# Reshaping a minibinder for a DUF2787 protein

The surface this binder covers on its target, a DUF2787 domain-containing protein from Alteromonadales, spans helices, strands and loops. It mixes aromatic and aliphatic side chains with polar and charged ones.

Target sequence: MTLTIKRNQQPAMPDRFYQVIEKELANVDPKDANAITLNFRDPDYSAEAGGFHPVEVRLEKQQEHWRLVYVTDFAFRGHPFPELVKDIDICFNSKQVYSLFSGWIGERESQGLIKLFSDNFVSYYQMEVYQVEVSLD

The 65-residue starting binder: MTKEEFLEVLEKNKEKIKELFKDRPDILERILKSAESDPQFGQAQTELVEFAIAKGVDPDIFIVV

Folding the sequences together gives this model.
Amino acid sequence: MTLTIKRNQQPAMPDRFYQVIEKELANVDPKDANAITLNFRDPDYSAEAGGFHPVEVRLEKQQEHWRLVYVTDFAFRGHPFPELVKDIDICFNSKQVYSLFSGWIGERESQGLIKLFSDNFVSYYQMEVYQVEVSLD
Amino acid sequence: MTKEEFLEVLEKNKEKIKELFKDRPDILERILKSAESDPQFGQAQTELVEFAIAKGVDPDIFIVV
């Protein structure tokens, strides 16, 4: 495996987050792809039963390295017909964090939210709650 | 966090939570439901933090040190 993910990106993500992504990409050959999308999904998640929010991570190729484009989770919202919509959206191109309830989040609040989200994601990954799909494009 | 820590956060902030979600009890109901399926309560905690940010309430009241 030769994929190297750029670290010094904003917003700052814990190294443990990057380690999860690199672990899942350890056996992936990107070939001619310019982007990689990882989808972390709890197959039992539903509006009715609950479960763990899906998480999507997108990388794109930057010269000899790969960089994060976004890290997004989704949650069922709405009544009477719940739909899966973006919840937290960490955008590396704009260096901003969006939340469903507040929209654009200020830098100070974003740092705390990112840490909480990332720590939870790593913990859930270690608990093996996700089925992981990797897509190349 | 543990179940005991989560319940303590809810009890300590009982009146703030009531006021915070008074116009959207449906959101609180979903948060509490998500807590039932998450043994570390992280998604529920995160949603409380998100909503506190949205309403201009100090989100740290929902974070266990």
């Amino acid at each position: 495996m030769t994929l190297t993910i750029k670290r010094n990106q904003q917003p700052a993500m814990p190294d443990r987050f990057y380690q999860v992504i690199e672990k899942e990409l350890a056996n992936v050959d990107p070939k001619d792809a310019n982007a990689i999308t990882l989808n972390f999904r709890d197959p039992d998640y539903s509006a009715e039963a609950g479960g763990f929010h899906p998480v999507e991570v997108r990388l794109e190729k930057q010269q000899e390295h790969w960089r994060l484009v976004y890290v997004t989770d989704f949650a069922f919202r709405g009544h009477p017909f719940p739909e899966l919509v973006k919840d937290i959206d960490i955008c590396f191109n704009s260096k901003q964090v969006y939340s469903l309830f507040s929209g654009w989040i200020g830098e100070r609040e974003s740092q705390g939210l990112i840490k909480l989200f990332s720590d939870n994601f790593v913990s859930y990954y270690q608990m093996e709650v996700y089925q992981v799909e990797v897509s190349l494009d | 966090m543990t179940k005991e820590e989560f319940l303590e956060v809810l009890e300590k902030n009982k009146e703030k939570i009531k006021e915070l979600f008074k116009d959207r009890p449906d959101i609180l109901e979903r948060i509490l439901k998500s807590a039932e399926s998450d043994p570390q309560f992280g998604q529920a905690q995160t949603e409380l933090v998100e909503f506190a940010i949205a309403k201009g309430v100090d989100p740290d009241i929902f974070i266990v040190v």

Every structure and outcome here is a computer prediction, with no laboratory measurement behind it. Each mutant is built on the best design so far, called the template, and compared with it. Substitutions always belong to the binder.

## E50V + A54P

What do valine and proline do in helix 3? The mutant underperforms badly in silico. V50 loses glutamate's hydrogen bond to target S99, and both positions let go of target F101. Proline may also strain the helix.

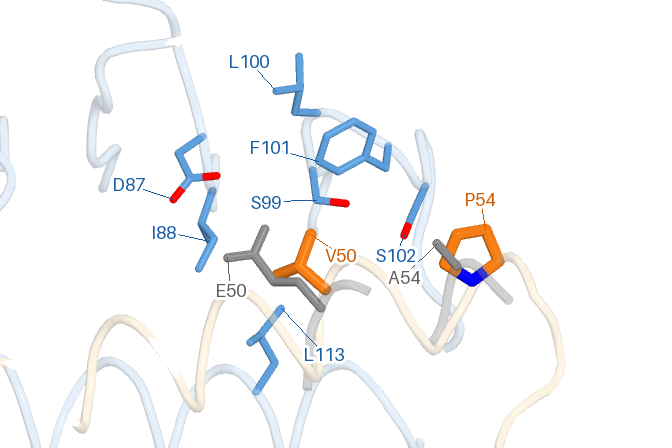
E50V + A54P near target S99, F101 and S102, with old side chains gray, new ones orange and target residues blue. Dashes in these pictures mark polar contacts in a single prediction; the description keeps to bonds found in a majority of the models.

## R30N + Q43L

How does this pair fare? It underperforms in silico by a wide margin. Q43 hydrogen-bonds to the target backbone at G51 and H53, which leucine's side chain cannot do. That probably matters more than losing R30's glancing contacts.

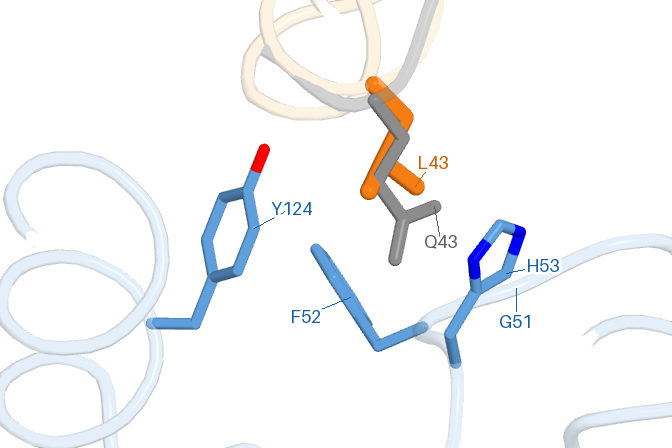
Q43L beside target G51, F52, H53 and Y124.

## I27L + Q40H

Do leucine and histidine suit these sites? The mutant underperforms in silico. Position 27 still rests on target F101. H40 gives up a hydrogen bond to target S123 and packing on Y124, meeting M127 instead, which binder P39 no longer touches.

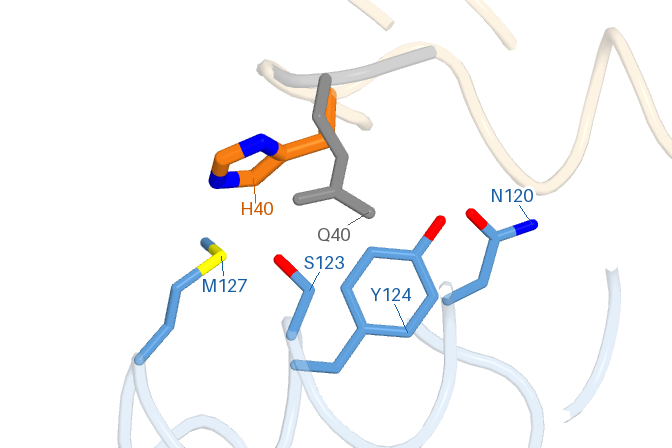
Q40H near target S123, Y124 and M127.

## R30T + I53Y

What about threonine at 30 and a ring at 53? In silico, this underperforms the template. Y53 gains a hydrogen bond to the backbone of target E109 but leaves I105, possibly a poor trade. T30 has no lasting target contact.

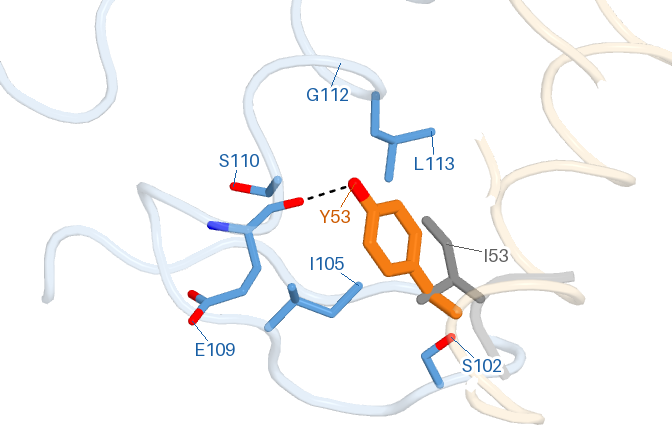
I53Y among target I105, E109 and L113.

## S37A + E50R

What follows from removing a hydroxyl and reversing a charge? The mutant severely underperforms in silico. S37 had hydrogen-bonded to the backbone of target G51, and E50 to target S99. The mutant cannot be placed reliably, so there are no new contacts to explain the drop.

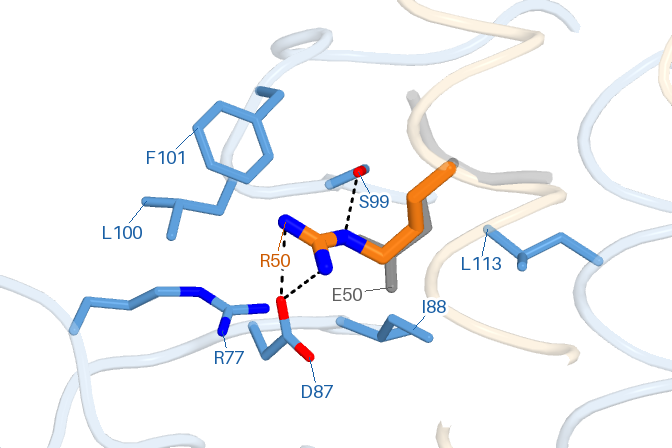
E50R with target R77, D87 and S99.

## E50Q + I63L

How does an amide at 50 do, alongside leucine at 63? This mutant outperforms in silico and becomes the template. E50 held a negative charge close to the target's acidic D87. Neutral Q50 hydrogen-bonds to both the side chain and backbone of D87 and keeps the bond to S99.

Turning repulsion into hydrogen bonding is the likely benefit, although L63, now grazing target L116 from helix 4, may contribute.

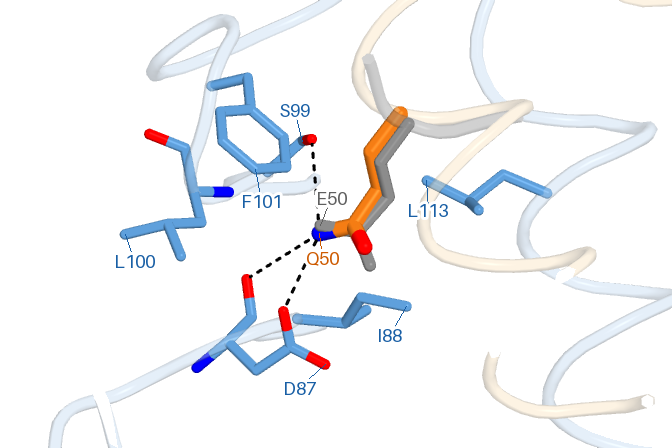
E50Q beside target D87, I88 and S99.

## I27V + F51M

Can valine and methionine stand in here? They underperform in silico. Both original residues lean on target F101. The shorter V27 hardly reaches it, while M51 keeps contact but offers no aromatic ring, so the packing may be looser.

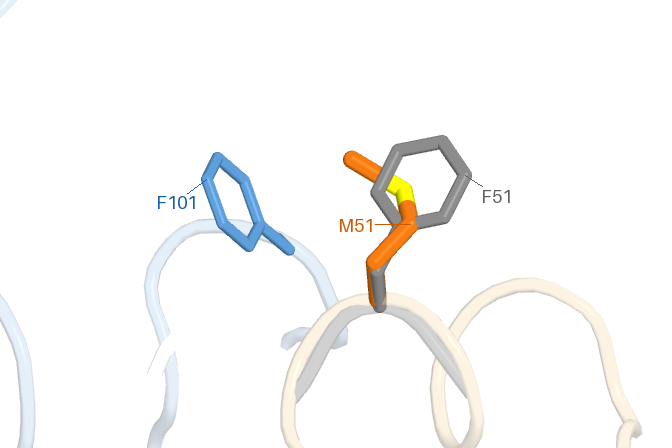
F51M next to target F101.

## P39G + Q40L

What happens when the entrance to helix 3 changes? The mutant outperforms in silico, and both substitutions join the template. G39 sheds proline's packing on target F52, Y124 and M127 but keeps a backbone hydrogen bond to Y124. L40 lies against target G51 and F52, as Q40 did in the outgoing template.

Binder Q43 also gains a backbone bond to target Y124, and binder V49 meets target L116. Glycine may let the helix settle, or leucine may better suit the nearby ring; their effects cannot be separated.

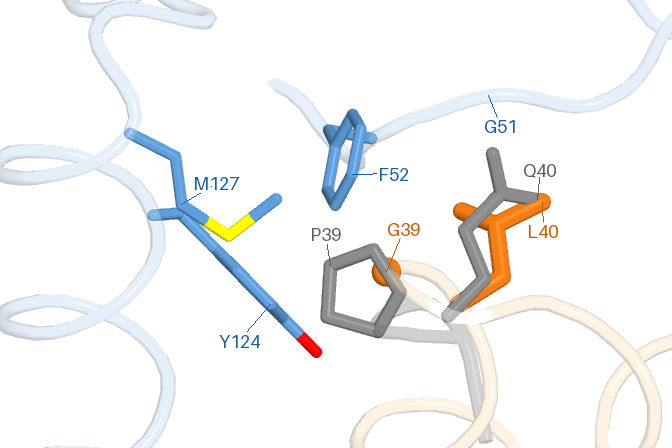
P39G + Q40L near target G51, F52, Y124 and M127.

## E47I + I53A

Will helix 3 take isoleucine at 47 and alanine at 53? The pair underperforms heavily in silico, with no dependable placement on the target. Removing E47's salt bridge to target R77 and trimming the side chain that met target I105 are both plausible causes.

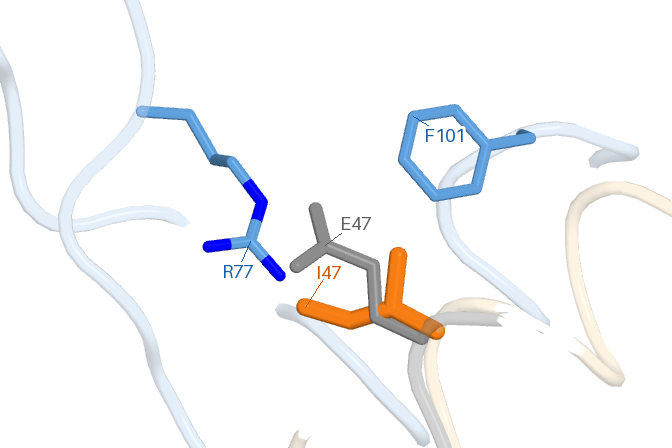
E47I, laid onto the template's pose, near target R77 and F101.

## K3R + T46L

What do arginine at 3 and leucine at 46 bring? The mutant underperforms in silico. Position 3 stays off the interface. L46 reaches target I88, L113, L116 and F117 but forfeits threonine's hydrogen bond to N120. Bonds from binder G39 to target Y124 and from binder Q50 to the target D87 side chain also vanish, so the extra packing apparently fails to compensate.

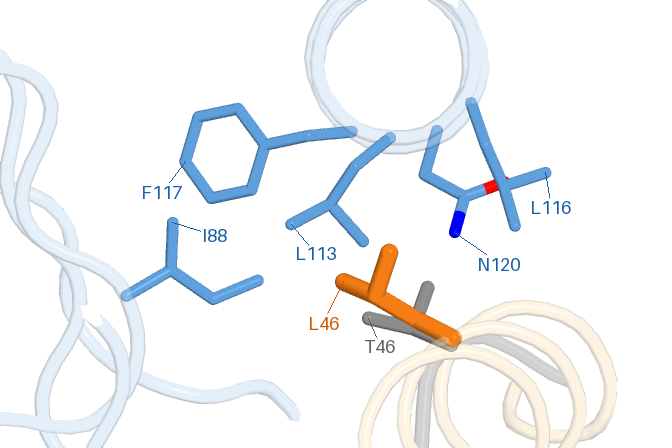
T46L among target I88, L113, L116, F117 and N120.

## G39V + F51M

How does a loop valine combine with methionine at 51? It underperforms in silico. V39 touches target F52 and M127 but loses the backbone bond to Y124. M51 remains on target F101 and could share responsibility.

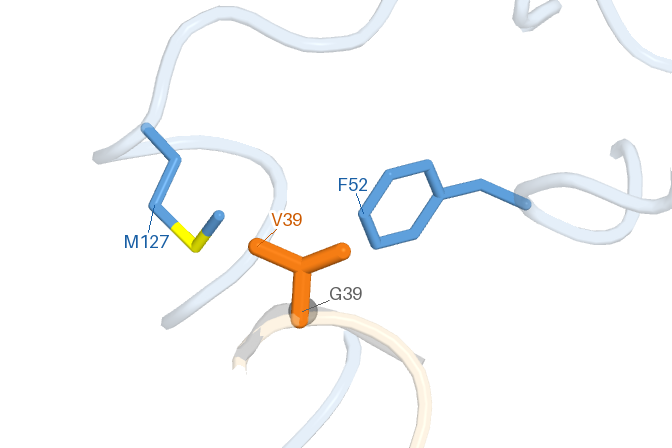
G39V beside target F52 and M127.

## L40Y + Q45L

Does helix 3 favor tyrosine at 40 and leucine at 45? In silico, the mutant greatly underperforms. Y40 extends its contacts to target G50, and position 45 stays on target L116. Binder G39 loses its bond to target Y124, but the contacts do not fully explain so large a fall.

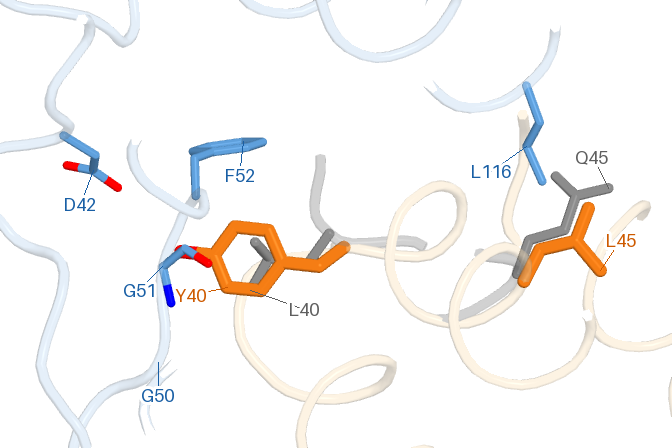
L40Y + Q45L near target G50, G51, F52 and L116.

## G39A + E47A

What if both positions become alanine? The result underperforms sharply in silico. A39 meets target F52 but drops the bond to Y124, and A47 cannot pair with target R77. Binder Q43 and L63 lose packing too, so several losses may add up.

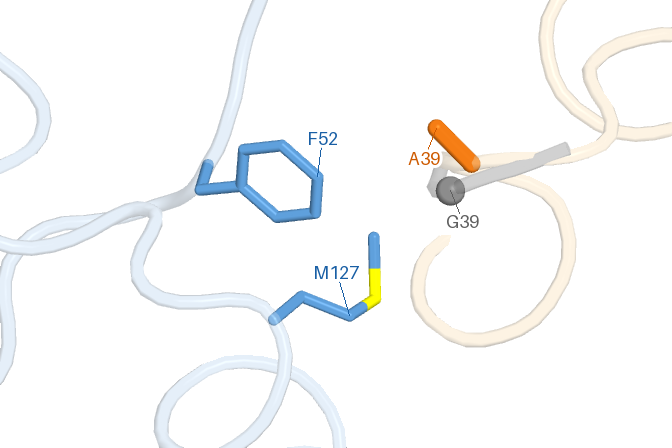
G39A near target F52 and M127.

## Q43M + E47D

Can methionine and a shorter acid fill these roles? They underperform in silico, and by a lot. M43 preserves the packing but loses the bonds to the target backbone at G51 and H53. D47 keeps the salt bridge to target R77 yet sits near target D87, where repulsion may add a cost.

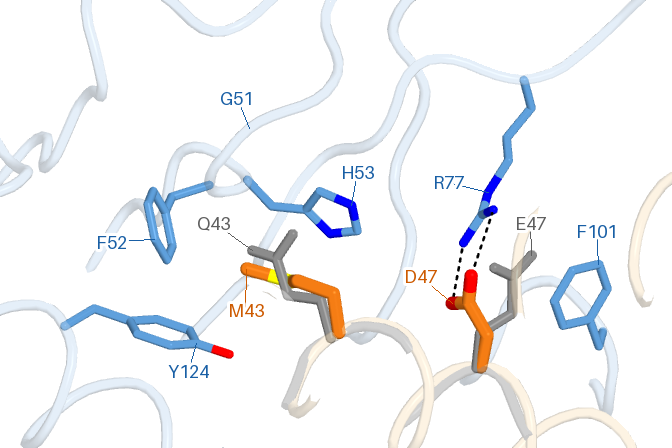
Q43M + E47D with target G51, H53, R77 and Y124.

## T46N + A54E

How do asparagine at 46 and an acid at 54 compare? This mutant strongly underperforms in silico and has no trustworthy pose. T46 had hydrogen-bonded to target N120, and A54 sat against target F101. Larger polar groups may fit poorly, though no contacts confirm it.

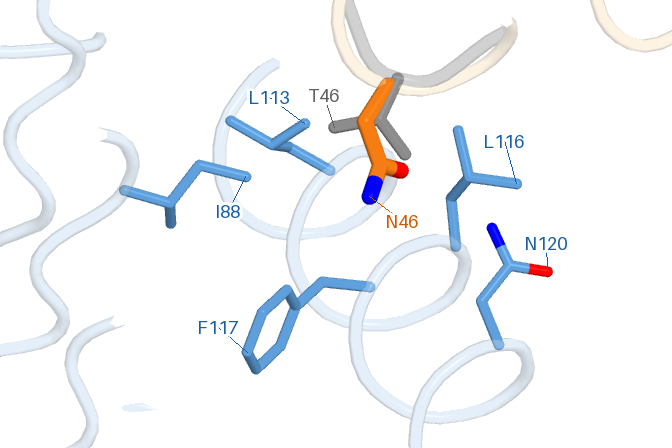
T46N near target L116, F117 and N120.

## F51L + I53L

Is leucine interchangeable with these hydrophobic residues? The mutant underperforms in silico. L51 still meets target F101, but L53 moves from target I105 and E109 to L113, and binder V49 shifts there from target L116. Shape seems to matter as well as hydrophobicity.

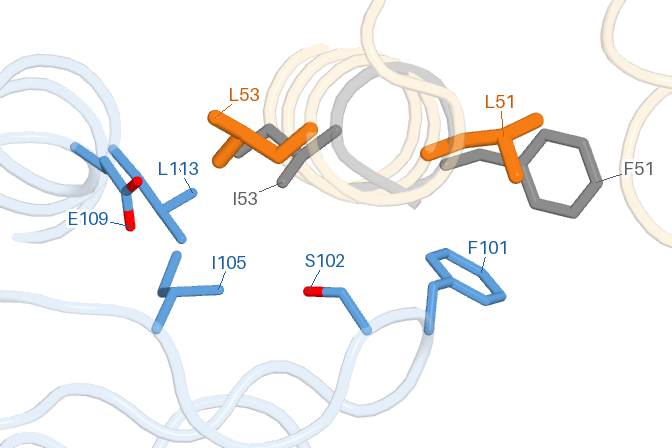
F51L + I53L among target F101, I105, E109 and L113.

## I53V + L63H

What comes of valine at 53 and histidine at 63? The pair underperforms steeply in silico. V53 keeps target E109 but falls short of I105. Both H63 and binder Q45 come off target L116, suggesting weaker packing at both sites.

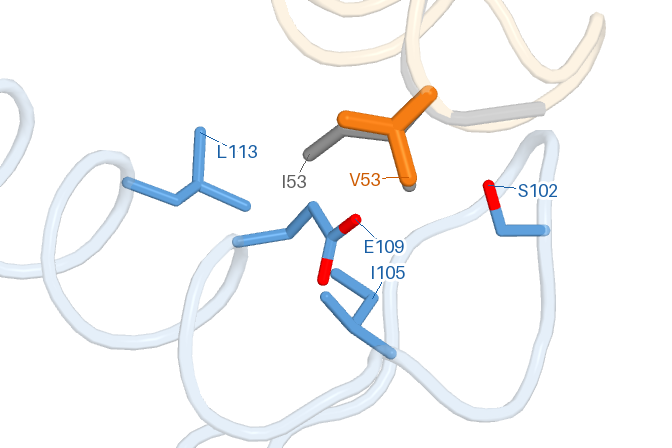
I53V near target I105, E109 and L113.

## I27F + L63A

What about enlarging 27 while trimming 63? This underperforms the template in silico. F27 still rests on target F101, whereas A63 no longer reaches target L116, the more visible candidate for the decline.

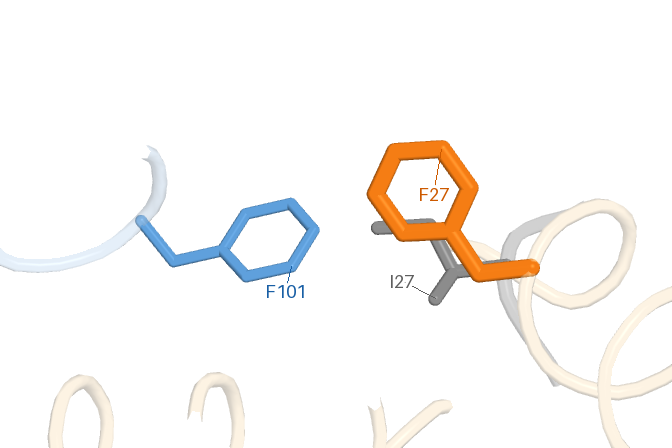
I27F beside target F101.

## The final design

The best design carries P39G + Q40L + E50Q + I63L and far outperforms the starting binder in silico.

Its sequence: MTKEEFLEVLEKNKEKIKELFKDRPDILERILKSAESDGLFGQAQTELVQFAIAKGVDPDIFLVV

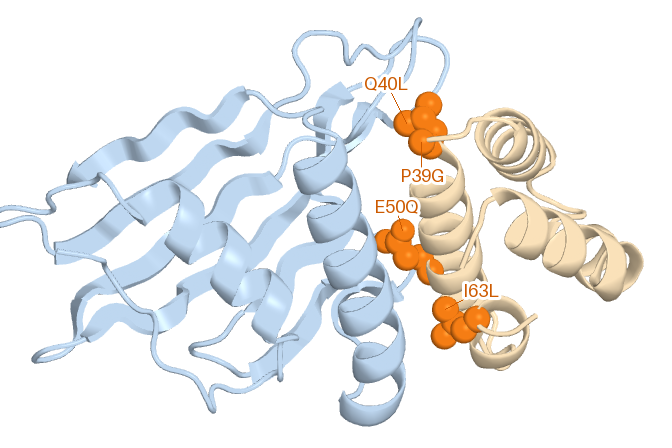
The final complex, with the target pale blue, the binder pale orange and side chains that differ from the start as orange spheres.

## What this target wants

The predictions favor an interface carried by binder helix 3, with closely matched polar groups. Q43 bonds to the target backbone at G51 and H53, T46 to target N120, and Q50 to target D87 and S99, while E47 pairs with target R77.

Around these, they favor nonpolar side chains of particular shapes. Binder I27, F51 and a small A54 gather on target F101, I53 reaches target I105, V49 and L63 cover target L116, and L40 lies on target F52. Glycine is preferred at binder position 39, with its backbone bonded to target Y124.

Since substitutions came in pairs, lessons about single positions are inferences. Still, the predictions argue against charge at 50, nonpolar replacements at 43, 46, 47 or 50, larger residues at 39 or 54, and changes that pull 53 or 63 off their hydrophobic partners.